Designing a minibinder against ribonucleotide reductase subunit beta

A tryptophan on a loop marks one edge of a largely helical site on the beta subunit of ribonucleotide-diphosphate reductase from Oenococcus oeni. The starting binder, 91 residues long, lays its first two helices across this site. None of the binders here has been made or assayed, so every structure and every effect on binding is a computed prediction.

Target sequence: MADKKNQFTHYDAINWNKVIDPIDKATWEKLTEQFWLDTRIPISNDMKDWRSLGPVEHKLYDHVFGGLTMLDTLQSQDGMASLLDAAVTPHERAVLNNIKFMESVHAKSYSSIFETLDTPAEIDEIFDWASKNEQLQYKAMINRINFIGLI

Starting binder: NKLKKRIVEIIKMQLESLENMFEVLEVLASNNDPIGDAVDFVADPPLAVLEFILEVIEQLYDDPDEFEELREEVRRLARLFERFLRRRRRR

Predicted complex (target, then binder):
């Protein structure tokens, strides 16, 4: 399917009025409709409730968001990047770039949540936990090795 | 109470993003080309995180109904990714 001659011989601008597979355009538009920014989430209004929680709840929520941050970082920086190399059409690449950007936005949004809810020491603990969690690190390492070997 | 609902909302927004990723992976995997092998490895991290979220929900879960909608959504997505990976796991 991929035509090897295309990487050094010619380059065209993407033409959204001539889409080979119409599902690519529909997917791009669907992704854009579901786009969100961290500023949409008024988490600062919940500080009183956050402070009323015990340390177990803090840790559980912080670890959920820490795990999601790890996932979105990996998928944006390595996962989608590896799929971009395998894509054949500029429309496929545009769809993958859309997902890649969304995942990076989500990864950043958790930092905004941490900044609102947690002390600097608690934030450090969250990222230290993610860095040392053997299940997350094993999955990230295996996937990164596979992504690098792809293509 | 309000905070728990907000946290659930944030998680649901991420789940929606994962479902959108899954739909793209399904399309790419249905193509008869080398990209299908790459897609298998991209689906594995979402499954691991979904399983982790289920464990957290079980720890937070005092009332059977409080997180039920979120738990079912996470299970649904986990089953989608798991079935996708199992289908592709053959060598």
């Amino acid at each position: 399917m991929a035509d090897k001659k295309n990487q050094f011989t010619h380059y065209d601008a993407i033409n959204w009025n001539k889409v080979i597979d119409p599902i690519d355009k529909a997917t791009w538009e669907k992704l854009t409709e579901q786009f969100w920014l961290d500023t949409r989430i008024p988490i600062s209004n919940d500080m009183k409730d956050w402070r009323s929680l015990g340390p177990v709840e803090h840790k559980l929520y912080d670890h959920v968001f820490g795990g999601l941050t790890m996932l979105d970082t990996l998928q944006s920086q390595d996962g989608m990047a590896s799929l971009l190399d395998a894509a054949v059409t500029p429309h496929e690449r545009a769809v993958l770039n859309n997902i890649k950007f969304m995942e990076s936005v989500h990864a950043k949004s958790y930092s905004s949540i941490f900044e609102t809810l947690d002390t600097p020491a608690e934030i450090d603990e969250i990222f230290d936990w993610a860095s040392k969690n053997e299940q997350l690190q094993y999955k990230a390492m295996i996937n990164r090795i596979n992504f690098i070997g792809l293509i | 109470n309000k905070l728990k609902k907000r946290i659930v909302e944030i998680i649901k927004m991420q789940l929606e993003s994962l479902e959108n990723m899954f739909e793209v992976l399904e399309v790419l995997a249905s193509n008869n080309d080398p990209i299908g092998d790459a897609v298998d490895f991209v689906a594995d991290p979402p499954l691991a995180v979904l399983e982790f979220i289920l464990e957290v929900i079980e720890q937070l879960y005092d009332d059977p109904d409080e997180f039920e909608e979120l738990r079912e959504e996470v299970r649904r997505l986990a089953r989608l990714f798991e079935r996708f990976l199992r289908r592709r796991r053959r060598r």

Binder helix 1 runs from the target's Asp46, past that tryptophan, Trp36, to Ile23. Helix 2 returns along the target's Leu83, Leu71 and Val64. All edits are to the binder, and each variant is compared with the baseline, the best design up to that point.

1. For K2R/I7T/N31K, the model expects binding to rise sharply. At the end of helix 1, Asn31 only grazes the target's Glu92, whereas the longer, positive Lys31 forms salt bridges with Asp21, Asp24 and Glu92. At the other end, Arg2 replaces a loosely engaged lysine and hydrogen-bonds to the target at Asn45 and Asp49. Thr7 keeps isoleucine's contacts with the target's Tyr61 and Phe65. Better anchoring of both ends is a plausible cause, though no edit is isolated. All three pass into the baseline.

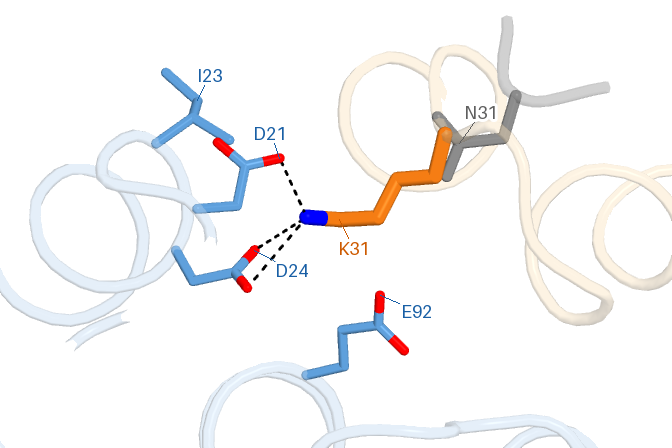
N31K beside the target's Asp21, Asp24 and Glu92, with the old side chain gray, the new one orange and target residues blue. Here and below, any dashes link polar atoms that lie close in one sampled model; the text follows the consensus of the predictions, so the two can differ.

2. Checked in silico, M21Q/F41K looks like a binding upgrade. Met21, in helix 1, rests against the target's Gln75 and Met80. Gln21 has a similar reach but ends in an amide, which hydrogen-bonds to Gln75 and Glu103 while the side chain lies against Ile99. In helix 2, Lys41 gives up phenylalanine's contact with the target's Leu150. The new hydrogen bonds may outweigh that loss. Both edits are carried forward.

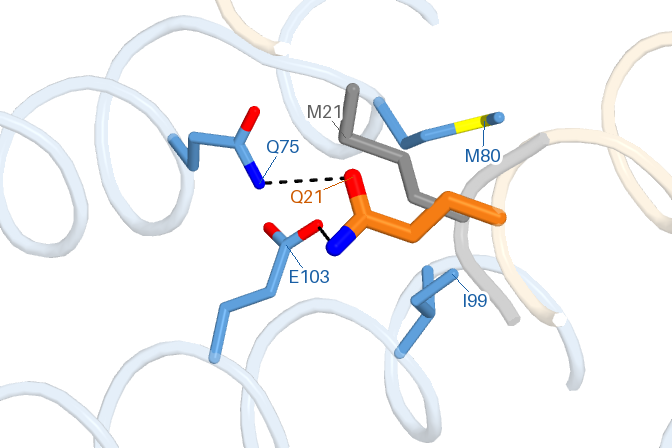
M21Q among the target's Gln75, Met80, Ile99 and Glu103.

3. With A38V/A48S in place, the binder is predicted to match the baseline. In helix 2, Ala38 brushes the target's Leu83 and Ala86, while the larger Val38 meets Leu150. Ser48 lies against the target's Lys139 just as alanine does, its hydroxyl adding no evident bond. The baseline stands.

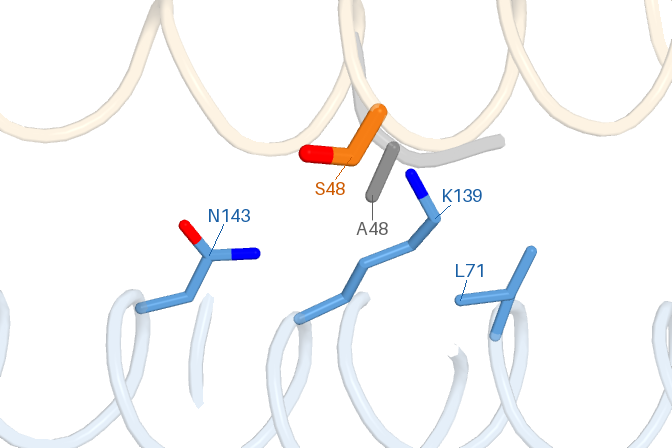
A48S near the target's Leu71, Lys139 and Asn143.

4. Against the baseline, E9N/L47I is expected to lose on binding. Position 9 in helix 1 has no lasting contact with the target in either form. Leu47 in helix 2 touches the target's Phe147, but isoleucine, which branches closer to the backbone, does not. The binder also shifts, and its Arg2 loses the hydrogen bonds to the target's Asn45 and Asp49. Either loss could contribute, and neither edit is kept.

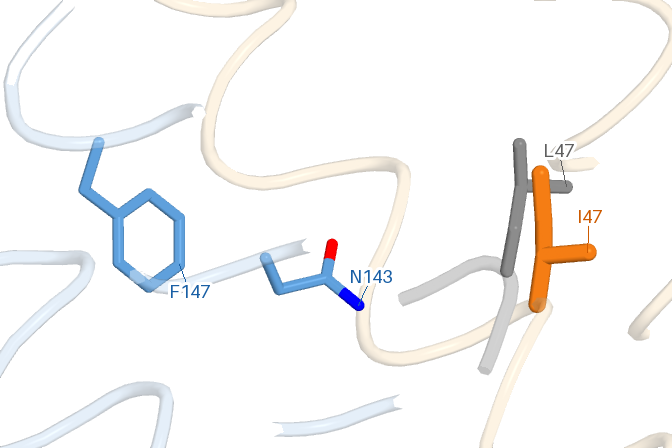
L47I near the target's Asn143 and Phe147.

5. Introduced into the baseline, R6L/I35V produces a predicted loss in binding. Arg6 in helix 1 lies along the target's Pro42 and forms a salt bridge with Asp46; leucine still touches Asp46 but has no charge to offer it. Ile35, at the start of helix 2, fits among the target's Leu83, Ala86, Ala87 and Leu96, while the shorter valine reaches only the alanines. Both edits remove plausible sources of binding, and both are dropped.

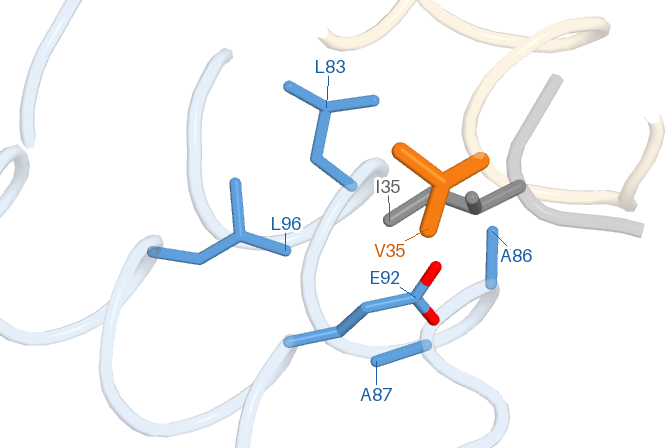
I35V among the target's Leu83, Ala86, Ala87 and Leu96.

6. The Q21S/Y61W variant is predicted to bind about as strongly as the baseline. Ser21 retains glutamine's hydrogen bonds to the target's Gln75 and Glu103, although it no longer lies against Ile99. Binder position 61, in a loop, stays clear of the target as either aromatic residue. Hydrogen bonding thus seems to matter more than length at position 21. The baseline keeps Gln21 and Tyr61.

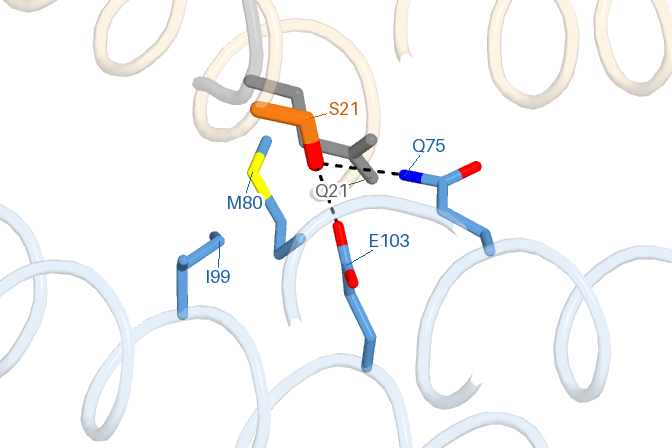
Q21S with the target's Gln75, Ile99 and Glu103.

7. For V39L/L85I, the model expects binding to rise. Val39 in helix 2 only skims the target's Leu83, and Leu39 has no persistent contact at all; nor does position 85 in helix 3, before or after. The edited residues' contacts do not explain the gain. The binder does settle differently, with Gln14 reaching the target's Leu71 and Ser17 exchanging a hydrogen bond to His106 for one to Glu103, so the effect may be indirect. Both edits join the baseline.

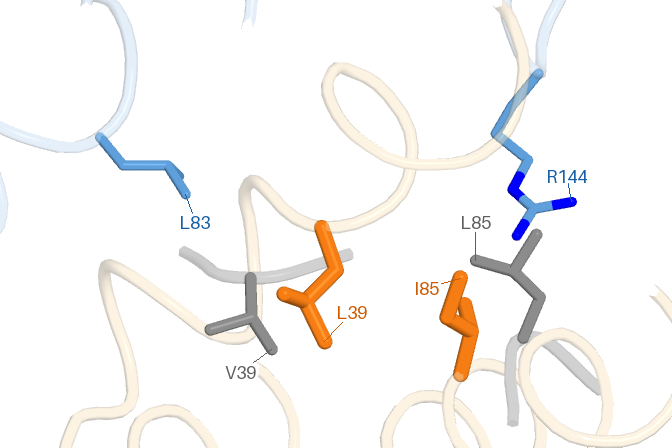
V39L/L85I, shown with the target's Leu83 and Arg144.

8. In silico, R2Y/I35V looks like a major binding downgrade. Tyr2 lies against the target's Asn45 and Asp46 and keeps the backbone hydrogen bond to Asp49. However, it loses arginine's bond to the Asn45 backbone and brings no positive charge to this acidic patch. Val35 keeps isoleucine's contact with the target's Ala86 and adds Glu92, and the binder shifts. I35V has now appeared in two variants predicted to be weaker, but never alone. Neither edit is retained.

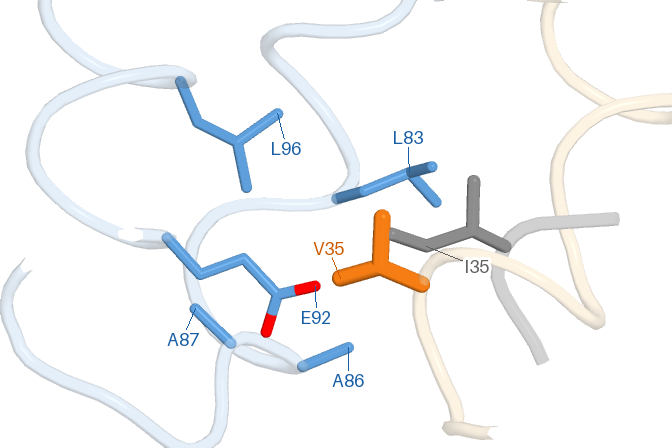
I35V near the target's Ala86, Glu92 and Leu96.

9. Carrying P45I/E82R, the binder is expected to underperform the baseline. Pro45 in helix 2 nestles against the target's Leu74, Ala140 and Ile142. Isoleucine keeps Leu74 but trades the other two for Gln75 and Asn143, with a backbone hydrogen bond to the latter. Position 82 in helix 3 remains off the interface. The compact proline ring may simply fit this nonpolar spot better. The baseline is unchanged.

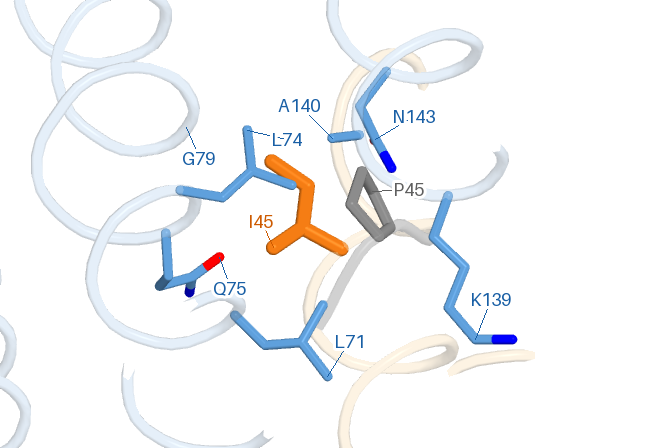
P45I among the target's Leu74, Gln75, Ala140 and Asn143.

10. Compared with the baseline, N20T/E82R roughly ties on predicted binding. Asn20 in helix 1 hydrogen-bonds to the target's Gln34; threonine does the same and also touches Lys30, so either small polar residue appears to serve. Arg82 again makes no contact. Its apparent harmlessness here points to P45I as the source of the previous predicted loss. Neither edit is adopted.

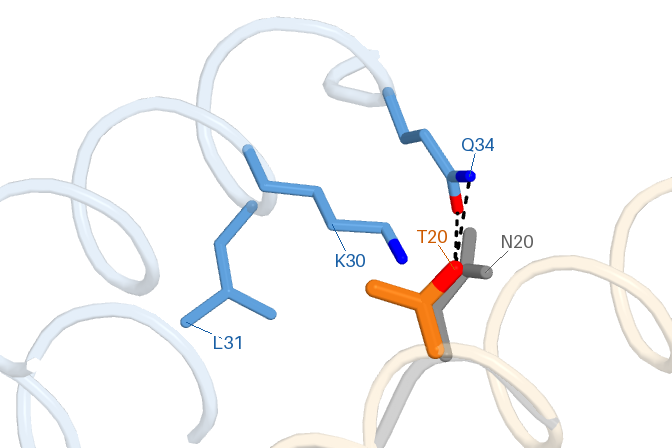
N20T beside the target's Lys30, Leu31 and Gln34.

11. Added to the baseline, V42A/L60V produces a large computed loss in binding. Both edits shorten nonpolar side chains in helix 2. Val42 covers the target's Gly79 and Leu83, but alanine reaches only the glycine. The binder's Leu60 spans the target's Glu57, Leu60 and Tyr61, while valine keeps only the leucine. Less buried nonpolar surface is the likely cost, though its division between the two sites is unknown. Both edits are discarded.

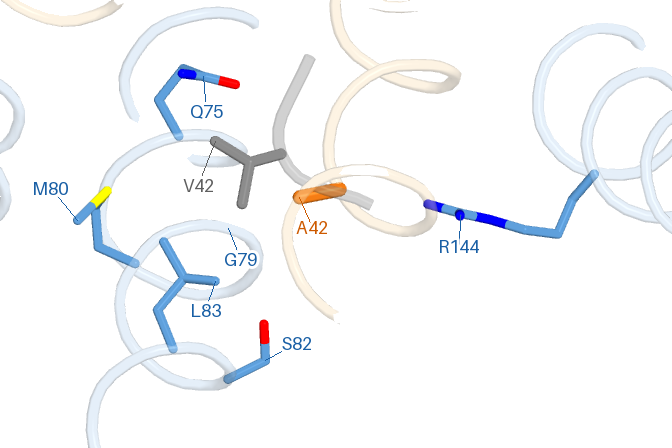
V42A near the target's Gly79 and Leu83.

12. The M13K/P46F/E51K variant is predicted to bind less strongly. Lys13 in helix 1 preserves methionine's contact with the target's Trp36, and Lys51 in helix 2 reaches Phe147, where glutamate has no partner. Pro46, however, sits snugly against the target's Leu71, Leu74 and Gln75, and phenylalanine merely grazes Gln75. The aromatic ring may be too large for that space, although the two lysines could share the blame. None of the edits is kept.

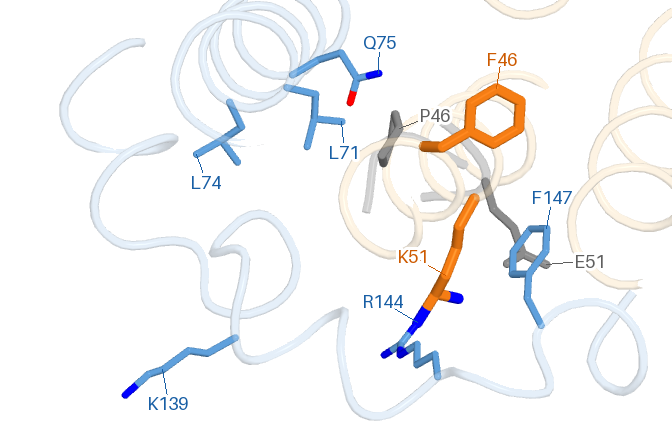
P46F/E51K with the target's Leu71, Leu74, Gln75 and Phe147.

13. For M13Q/L60V, the model expects binding to fall steeply. Gln13 loses methionine's contact with the target's Trp36 and only brushes Ile41, perhaps because an amide suits the indole ring less well than a nonpolar chain does. Val60 again misses the target's Glu57 and Tyr61, and the binder shifts. A second large predicted loss involving L60V suggests that leucine's reach matters, without separating it from M13Q. The baseline stands.

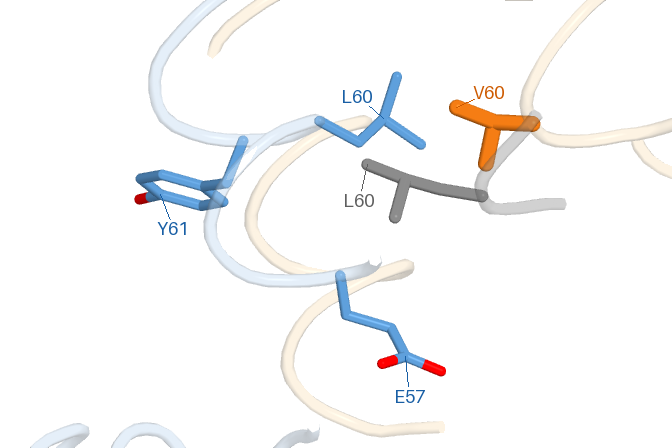
L60V facing the target's Glu57, Leu60 and Tyr61.

14. Evaluated in silico, F52G/E82D looks like a severe binding downgrade. Phe52 in helix 2 fills a space lined by the target's Trp129, Gln135, Leu136 and Lys139. Glycine vacates it, leaving only a glancing contact with Lys139, and also tends to destabilize helices. Since position 82 stays away from the target and has tolerated arginine, the missing ring is the likelier cause. Both edits are dropped.

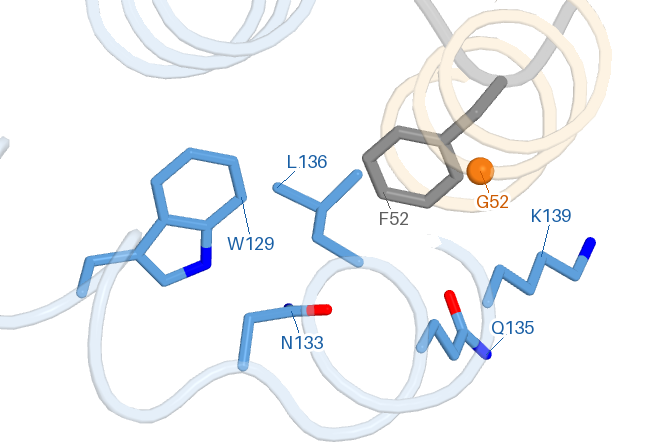
F52G beside the target's Trp129, Gln135, Leu136 and Lys139.

15. With Q14K/Q59G/E82R in place, the binder is modelled as matching the baseline. Gln14 in helix 1 lies along the target's Leu68 and Leu71 and hydrogen-bonds to Asp72. Lysine exchanges these contacts for salt bridges to Asp72 and Glu103 and a hydrogen bond to His106. Meanwhile, the binder's Ser17 loses its bond to Glu103, Gly59 in helix 2 gives up most of glutamine's contact with the target's Leu60, and Arg82 remains unengaged. Gains and losses may cancel, and the baseline is retained.

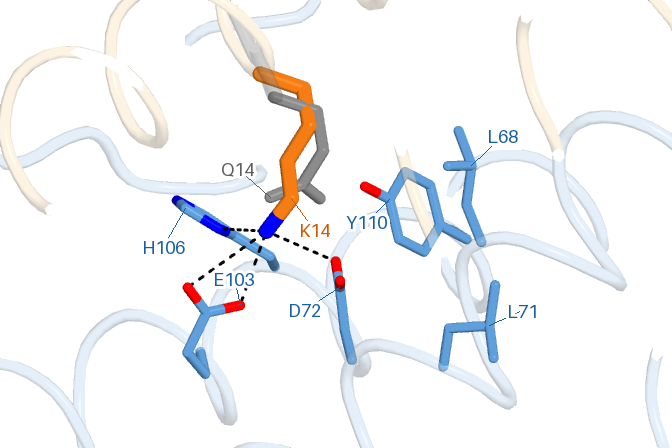
Q14K among the target's Leu68, Asp72, Glu103 and His106.

16. Against the baseline, R6V/D40W is expected to lose heavily on binding. Val6 still touches the target's Asp46 but gives up arginine's salt bridge and its contacts with Pro42 and Ile43. In helix 2, Trp40 reaches the target's Asn146, where aspartate makes no contact. The binder shifts, and Arg2 loses its hydrogen bonds at the target's Asn45 and Asp49. Together with R6L, this suggests that position 6 needs length and positive charge. Neither edit is carried forward.

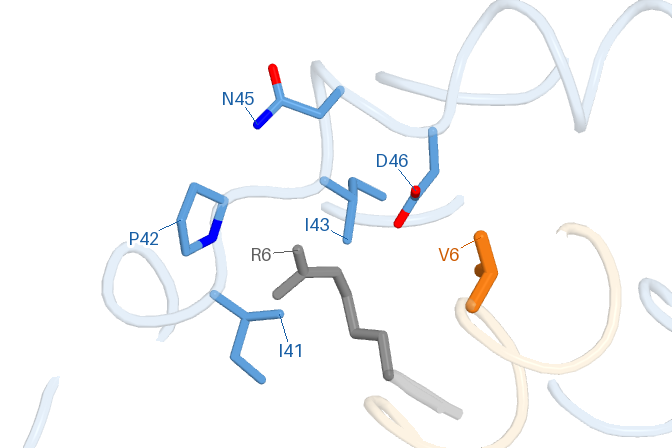
R6V near the target's Pro42, Ile43 and Asp46.

17. Introduced into the baseline, Q14S/E51Q produces a large predicted loss in binding. Ser14 hydrogen-bonds to the target's Tyr110 but loses glutamine's contacts with Leu68, Leu71 and Asp72. Gln51 only skims the target's Lys139, and the binder shifts, again losing hydrogen bonds near its N terminus. Because lysine appears tolerated at position 14, the requirement may be a polar group long enough to reach Asp72. Both edits are discarded.

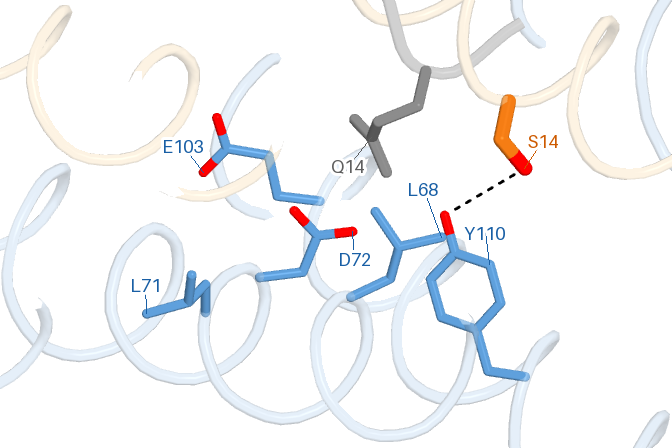
Q14S among the target's Leu68, Leu71, Asp72 and Tyr110.

The best design is variant 7, which combines K2R/I7T/M21Q/N31K/V39L/F41K/L85I. It is predicted to bind far better than the starting design, and its interface is modelled with confidence.

Final binder: NRLKKRTVEIIKMQLESLENQFEVLEVLASKNDPIGDALDKVADPPLAVLEFILEVIEQLYDDPDEFEELREEVRRLARLFERFIRRRRRR

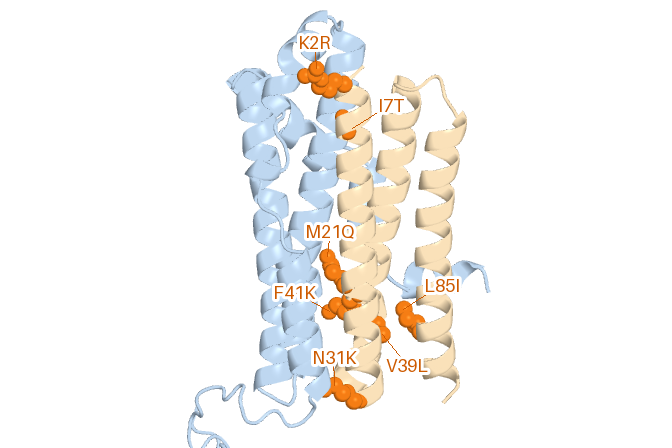
The whole final complex, with the target pale blue, the binder pale orange and side chains that differ from the start as orange spheres.

Since the edits all came in groups, preferences at single positions are inferences. On helix 1, the predictions favor long positive side chains at both ends: Arg2 and Arg6 facing the target's Asn45, Asp46 and Asp49, and Lys31 facing Asp21, Asp24 and Glu92. Between them, they favor a long polar residue at binder position 14 for the target's Asp72, hydrogen-bonding residues at 20 and 21 for Gln34, Gln75 and Glu103, and methionine at 13 against Trp36.

On helix 2, the predictions favor closely fitted nonpolar residues: Ile35 and Val42 around the target's Ala86 and Leu83, Pro45 and Pro46 beside Leu74, Phe52 against Trp129 and Leu136, and Leu60 against Tyr61. They argue against shrinking these side chains, replacing the prolines with bulkier residues, removing the charge at positions 2 and 6, or shortening position 14.